Student: A lysine stands out in a loop of this site, with a glutamate just before it and a helix just after. The target is an OST-HTH/LOTUS domain-containing protein from Neisseria: MDSGSNHAAGTAPNSGIRKKTANELKCDTALMNLLREAIANCRDEDGWAPLSHVGKVINNQSSFDSRNYGYEKLGDLFRAIDIFETKLSENKSQLYVKNKRTK

The starting binder is a nanobody: QVQLVESGGGLAQAGGSLRLSCAASGRTFSIKVMAWFRQPPGKEREFVAAGTWSLGTTYYADSVKGRFTISRDNAKNTVYLQMNSLKPEDTAVYYCAADRSEEYWGDYEIDYWGQGTQVTVSS

Folding the sequences together gives this model.
């Protein structure tokens, strides 16, 4: 099987890196495991995790950068993957994420 | 590409007022939101107020509604936070923030941060 992920190491900002599709992202097993585990570490009783906490967990465990997948922000990456659900607080200061597939 | 410099912090008495300023420089044409966050001692940084650049819409944390007002001076690329009826709970380092997106402004996702200015409110 082909080995997989090609890390685009360019220092150029988001220009030139195309957005990976939902299907491409879901096929990246290492990425999916990272995102799911980060949510699991931060989620409340109803499964919702604040994105700020999820981001901190991810950064503590890896050199992850959503821009390498074509997304300016981590929240945009989560919104692109239909496995995850997101919600915003009324003043837009909080984004929450949830794994639709339980636990 | 954007630099933010806060000023106006200091010591205030409960019930008093302070006005914070944030001067933006650099590639400011790309900014869509200006915001204030604060970090109380020993706590996580929290949202205070935001204003969208193009629409003039403002948002506030519930704990400051009616007491704090965010405003702008377009001619100077400067954002203000007027803080009235100060409480000891308002003691924090206040950060100016700017973002290129108006979709949301969680602190993890903010593009540009200032250095912070200390506000101390004594009872």
């Amino acid at each position: 099987m082909d080995s997989g992920s090609n890390h685009a190491a360019g220092t150029a900002p988001n220009s030139g890196i195309r957005k990976k599709t939902a299907n491409e992202l879901k096929c990246d097993t290492a990425l999916m495991n990272l995102l799911r585990e980060a949510i699991a570490n931060c989620r409340d009783e109803d499964g919702w995790a604040p994105l700020s906490h999820v981001g901190k967990v991810i950064n503590n465990q890896s050199s992850f950068d959503s821009r390498n997948y074509g997304y300016e922000k981590l929240g945009d990456l989560f919104r692109a993957i239909d496995i995850f659900e997101t919600k915003l607080s009324e003043n837009k200061s909080q984004l929450y994420v949830k794994n639709k597939r339980t636990k | 590409q954007v630099q933010l410099v806060e000023s106006g912090g200091g010591l205030a008495q409960a019930g008093g007022s302070l006005r914070l300023s944030c001067a933006a420089s650099g590639r400011t044409f790309s900014i869509k939101v200006m915001a204030w966050f604060r970090q109380p001692p020993g706590k996580e940084r929290e949202f205070v107020a935001a204003g969208t650049w193009s629409l003039g819409t403002t948002y506030y944390a519930d704990s400051v509604k009616g007491r704090f007002t965010i405003s702008r001076d377009n001619a100077k690329n400067t954002v203000y936070l007027q803080m009235n009826s100060l409480k000891p709970e308002d003691t924090a380092v206040y950060y100016c923030a700017a973002d290129r997106s108006e979709e949301y402004w969680g602190d993890y996702e903010i593009d540009y941060w200032g250095q912070g200015t200390q506000v101390t409110v004594s009872s």

How do they meet?

Tutor: Every structure and binding effect here is computed rather than measured. Numbering runs sequentially along each chain, without an antibody scheme, making your lysine K73. In the binder's CDR3 loop, D99, R100 and E103 form salt bridges with target K73, E72 and R79, respectively.

Student: Binder Y59, in CDR2, rests against target N91. What does Y to S at position 59 do?

Tutor: Predicted binding is weaker than for the start, our working design. No reliable pose emerges, but serine may be too small to replace the ring.

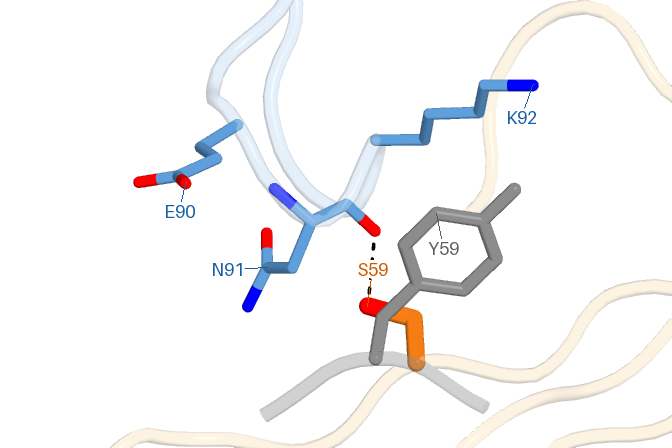
Y to S at position 59 near target E90, N91 and K92, with the old side chain gray, the new one orange and target residues blue. Throughout, dashed lines are the polar contacts of just the one model drawn; a bond that most other predictions lack is treated as absent in the text.

Student: What about Y to F at position 59 with E to D at position 103? The originals touch target N91 and R79, respectively.

Tutor: This design is predicted to bind worse, and its placement is uncertain. Either the missing hydroxyl or the shorter acid could be responsible.

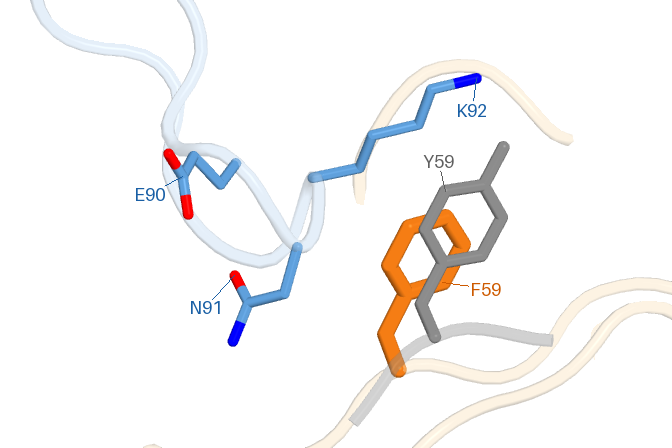
Y to F at position 59, with target E90, N91 and K92.

Student: Binder Y104 lies against target L51, L88, K92 and L95 and hydrogen-bonds to the G75 backbone. And Y to G at position 104?

Tutor: Predicted affinity decreases. There is no dependable pose, though glycine presumably leaves those leucines uncovered and loosens the loop.

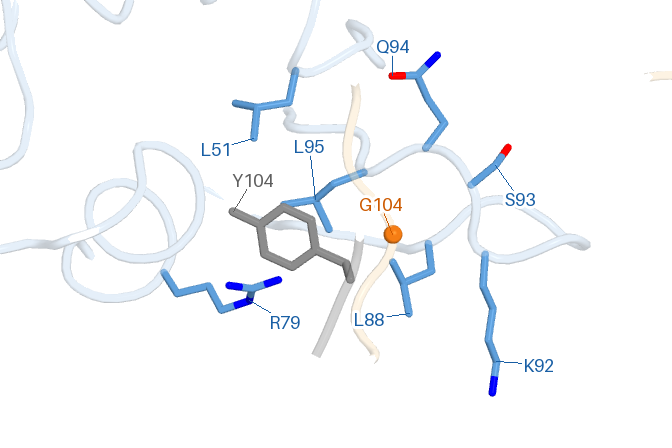
Y to G at position 104, with target L51, R79, L88 and K92 through L95.

Student: Next come D to V at position 99 and W to K at position 105. D99 pairs with target K73, while W105 lies along target N91 to S93, making backbone hydrogen bonds.

Tutor: The pair is expected to give a weaker binder. The geometry is unresolved, and neither substitution can be blamed separately.

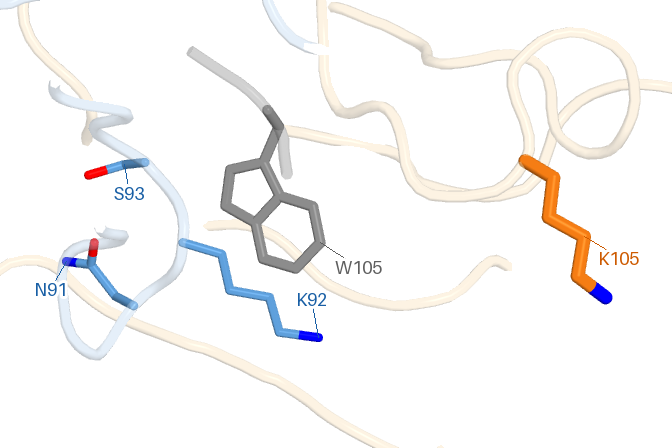
W to K at position 105, overlaid on the earlier pose, with target N91, K92 and S93.

Student: How does Y to R at position 104 fare, replacing the ring on the target's leucines?

Tutor: Predicted binding is weaker, with no clear pose. Since neither glycine nor a long, charged side chain serves, this position may prefer an aromatic ring.

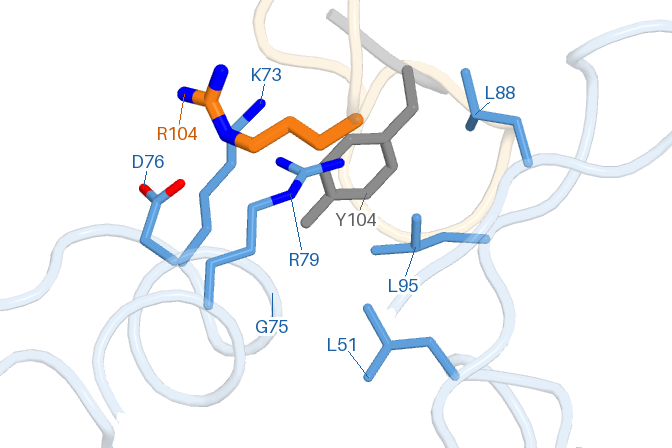
Y to R at position 104, with target residues including L51, R79, L88 and L95.

Student: Binder D111 only grazes target K73. What about D to I at position 111?

Tutor: Predicted affinity is about the same, so the working design stays. Isoleucine meets target E72, while binder E109 loses a backbone hydrogen bond to K73, perhaps an even trade.

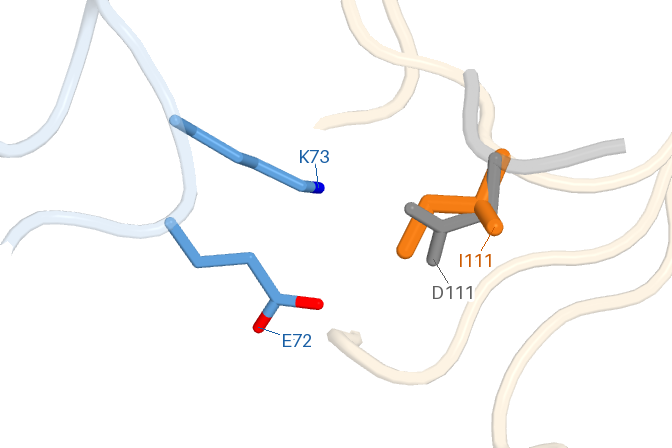
D to I at position 111, with target E72 and K73.

Student: And W to Q at position 105, replacing the tryptophan along target N91 to S93?

Tutor: Predicted binding is far stronger, and this becomes the working design. The binder shifts, and Q105 sits against target G75 and L95, hydrogen-bonding to D76 and the G75 backbone. A slim amide probably suits the polar groups of this helix better than a bulky ring. Binder Y59 moves from target N91 to L88, and binder D62 gains a salt bridge to target K92, although E103 loses its bridge to R79.

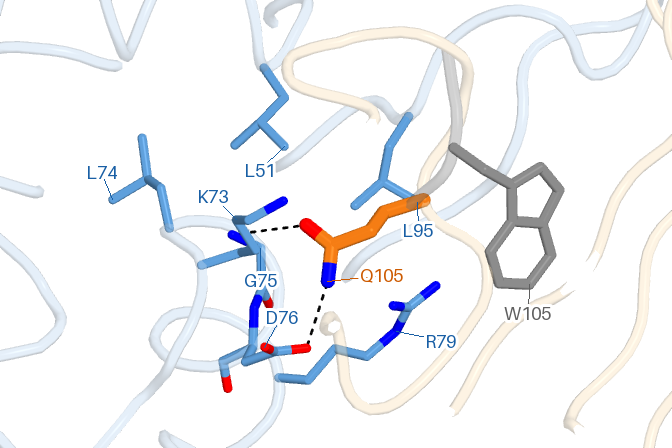
W to Q at position 105, with the old binder overlaid on the new pose near target G75, D76 and L95.

Student: Binder E103 now leans on target R79. What follows from E to Y at position 103?

Tutor: Predicted affinity decreases sharply. No trustworthy pose results, but an acid may suit the arginine's surroundings better than a large neutral ring.

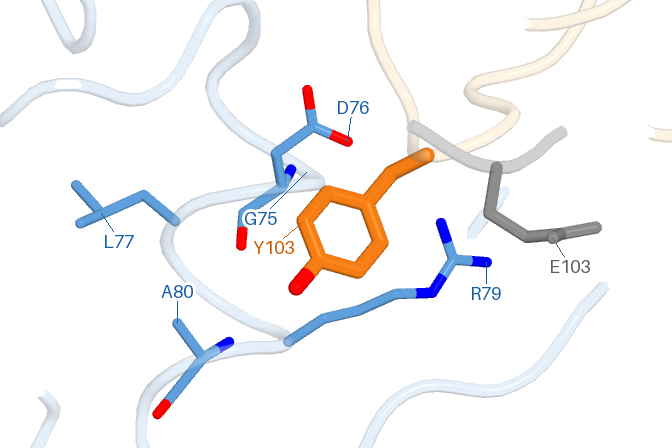
E to Y at position 103, overlaid on the earlier pose, near target D76, R79 and A80.

Student: Binder D107 shares a backbone hydrogen bond with target S93. What about D to Q at position 107?

Tutor: It is predicted to bind better, and Q107 joins the working design. The backbone bond persists. Binder Y108 trades target L51 for Q94, E109 picks up L51, and Q105 loses its bond to G75. Removing a negative charge may help, though these mixed changes give no clear cause.

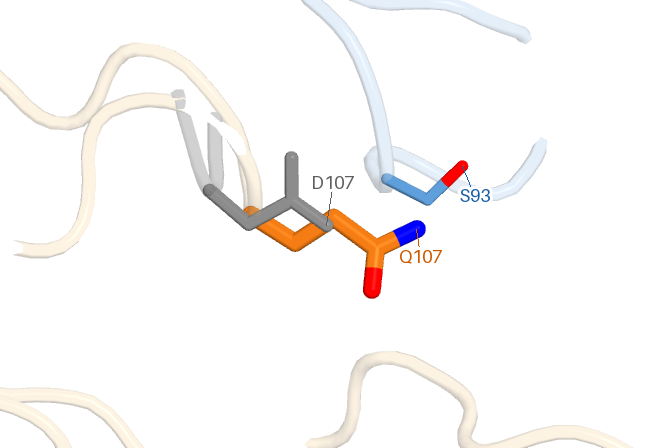
D to Q at position 107, with target S93.

Student: Suppose Y to R at position 104 comes with Q to P at position 107. Y104 now touches target L88 and hydrogen-bonds with R79 and K92, while Q107 bonds to S93.

Tutor: That design is expected to be a much weaker binder, and its pose is uncertain. Proline lacks a backbone NH and arginine removes the ring, so either could contribute.

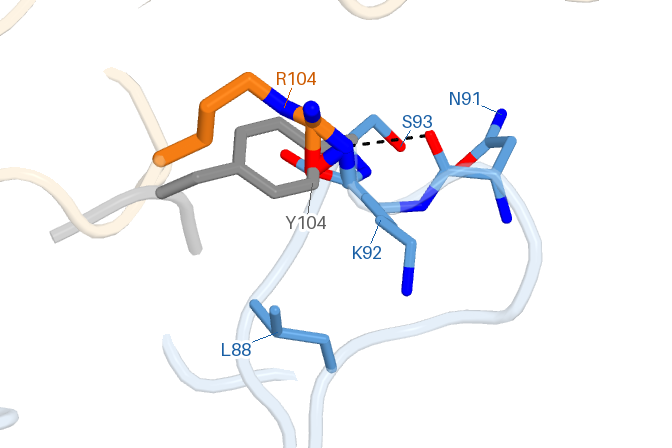
Y to R at position 104, with target L88, N91, K92 and S93.

Student: With Q107 in place, what does E to Y at position 103 do? The glutamate still rests on target R79.

Tutor: Again predicted binding is far weaker, with no settled pose. The repeat suggests that tyrosine fits poorly here with either residue at 107.

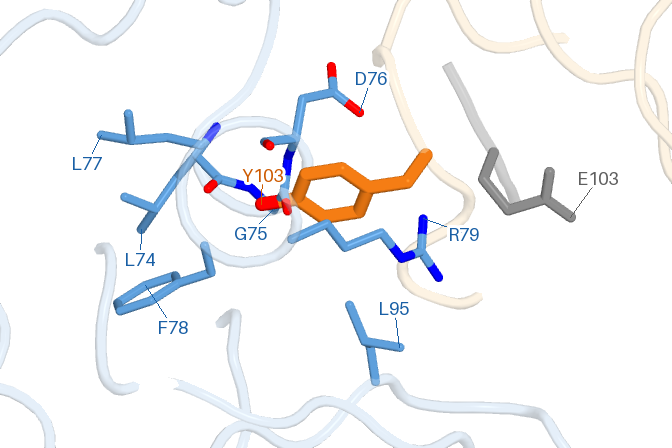
E to Y at position 103, overlaid on the earlier pose, with target L74 through R79 and L95.

Student: And Q to E at position 107, where the backbone bonds to target S93?

Tutor: Predicted affinity decreases. The bond remains, so contacts don't explain it; the restored negative charge may be unfavorable in this setting.

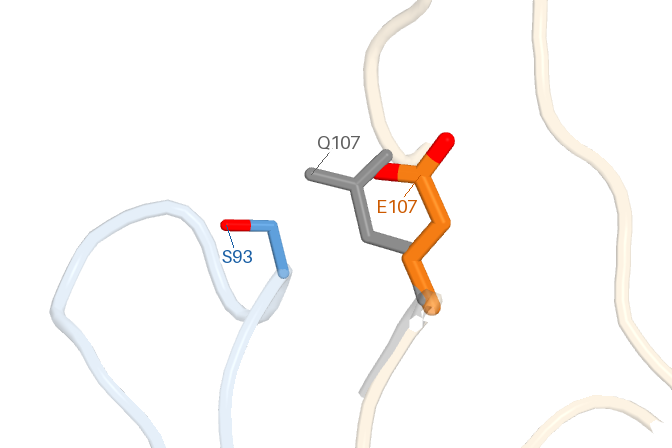
Q to E at position 107, with target S93.

Student: Binder T57, in CDR2, has no lasting contact with the target. What about T to I at position 57?

Tutor: Predicted binding is essentially unchanged, and the substitution is not kept. Isoleucine also stays off the target, although binder E103 gains a salt bridge and a backbone hydrogen bond to target R79.

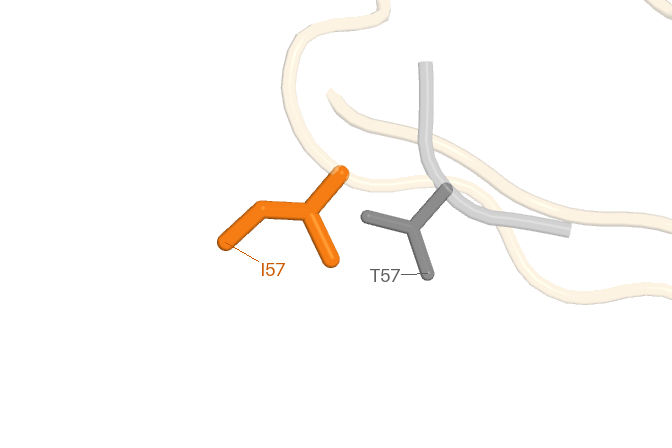
T to I at position 57, with no target residue near enough to draw.

Student: Binder G106 brushes target L88 and K92 through L95. What happens with G to D at position 106?

Tutor: The design is predicted to bind far worse. Aspartate presses on target Q94 and L95 and hydrogen-bonds to the L95 backbone. Fitting a charge beside a leucine, or losing glycine's flexibility, probably costs more than these contacts return.

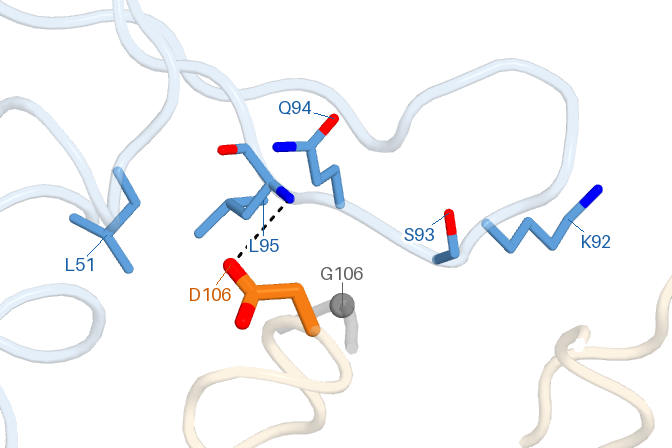
G to D at position 106, with target L51 and K92 through L95.

Student: How about Y to R at position 59, now that the tyrosine sits on target L88?

Tutor: A weaker binder is expected. Arginine still reaches L88, but binder Y104 loses its backbone hydrogen bond to target R79. A ring is plausibly the better partner for leucine.

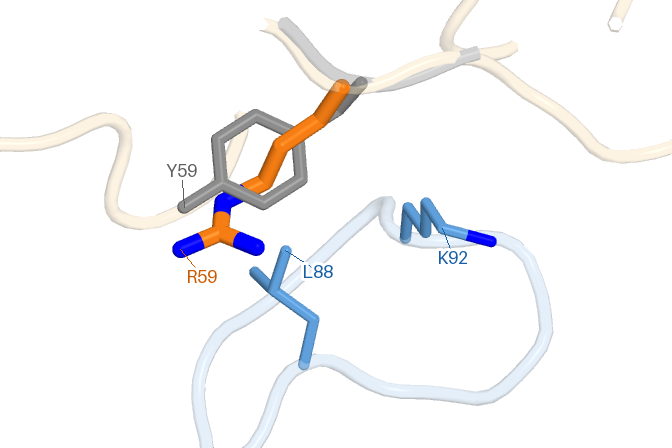
Y to R at position 59, with target L88 and K92.

Student: Binder D99 still forms its salt bridge with target K73. What of D to Y at position 99?

Tutor: Predicted affinity decreases steeply. Without a credible pose, it is unclear whether the added bulk or the lost charge matters.

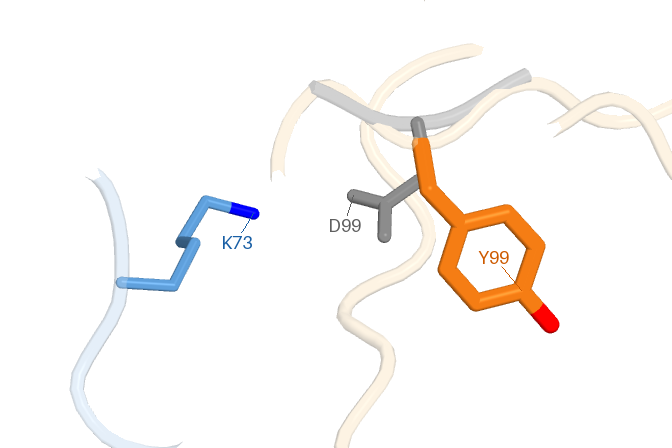
D to Y at position 99, overlaid on the earlier pose, with target K73.

Student: Binder R100 forms a salt bridge with target E72, close to the like charge of K73. And R to K at position 100?

Tutor: It is predicted to bind about as well, so R100 stays. Lysine touches E72 without the bridge, while binder Q105 regains its bond to the target's G75 backbone, possibly compensating.

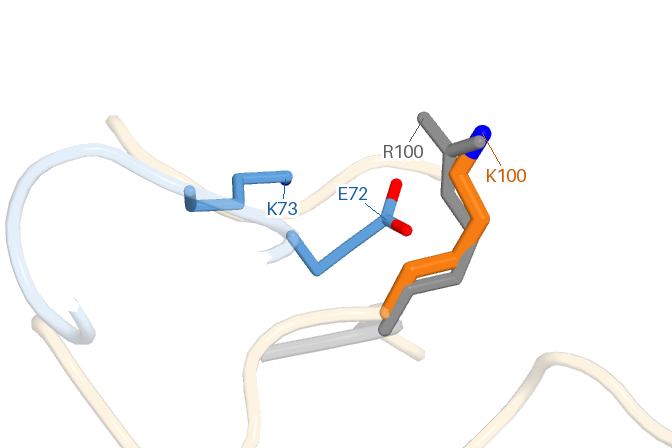
R to K at position 100, with target E72 and K73.

Student: Binder S101 scarcely reaches target K73 and D76. What does S to N at position 101 do?

Tutor: Predicted binding is weaker. Asparagine contacts both and hydrogen-bonds to the D76 backbone, but binder Y104 loses its backbone bond to target R79. The larger side chain may nudge the loop out of place.

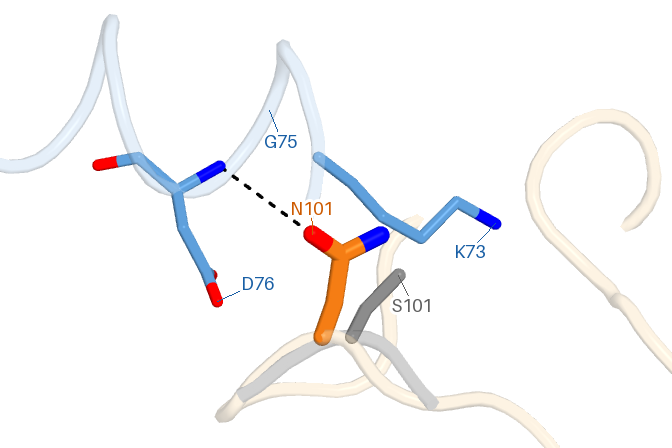
S to N at position 101, with target K73, G75 and D76.

Student: What about D to G at position 99 together with Q to E at position 107? The old residues pair with target K73 and the S93 backbone, respectively.

Tutor: Predicted affinity increases, and both substitutions enter the working design. G99 has no stable target contact, and E107 keeps the S93 bond. Binder Q105 gains a hydrogen bond to target R79 as Y104 loses one, and Y108 returns to target L51. Since E107 alone was unfavorable, G99 appears to supply the gain, at least alongside E107. The salt bridge from position 99 is thus dispensable here, suggesting that tyrosine's problem was bulk.

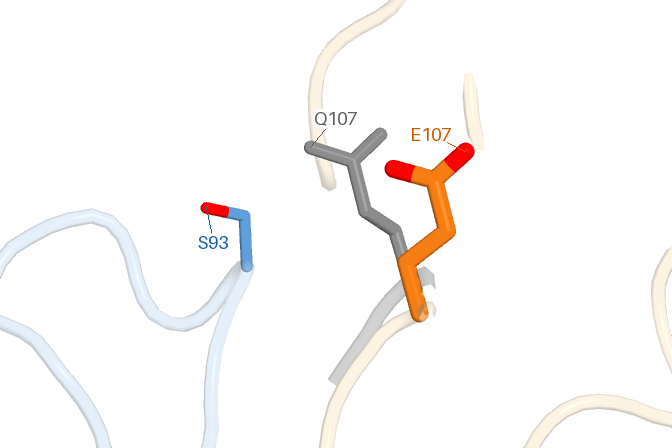
Q to E at position 107, with target S93.

Student: Which design is best overall?

Tutor: The one carrying G99, Q105 and E107, which is predicted to bind far better than the start: QVQLVESGGGLAQAGGSLRLSCAASGRTFSIKVMAWFRQPPGKEREFVAAGTWSLGTTYYADSVKGRFTISRDNAKNTVYLQMNSLKPEDTAVYYCAAGRSEEYQGEYEIDYWGQGTQVTVSS

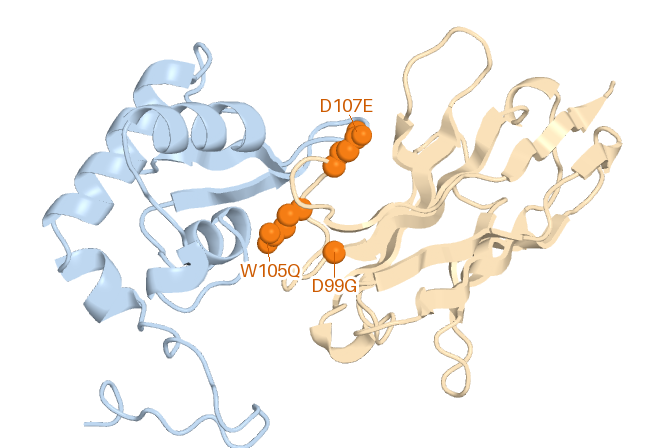
The final complex, with the target pale blue, the binder pale orange and side chains that differ from the start as orange spheres.

Student: So what does this target want from a binder?

Tutor: The predictions favor an interface carried by CDR3, above all with glutamine at binder position 105, lying against target G75 and L95 and hydrogen-bonding to D76 and R79. They favor tyrosines at 59 and 104 against target L88, and glutamate at 103 beside target R79. Position 107 holds target S93 through its backbone, with glutamine preferred while D99 remains and glutamate accepted alongside G99. Around these, binder Y108 and E109 cover target L51, and binder D62, R100, E102 and D111 pair with target K92, E72, K19 and K73, respectively, though lysine does about as well at 100.

They also favor small residues within the binder's loop: glycine at 99 and 106, and serine at 101. Avoid tyrosine at 99 or 103, arginine at 59 or 104, and aspartate at 106, where extra contacts come with much weaker predicted binding.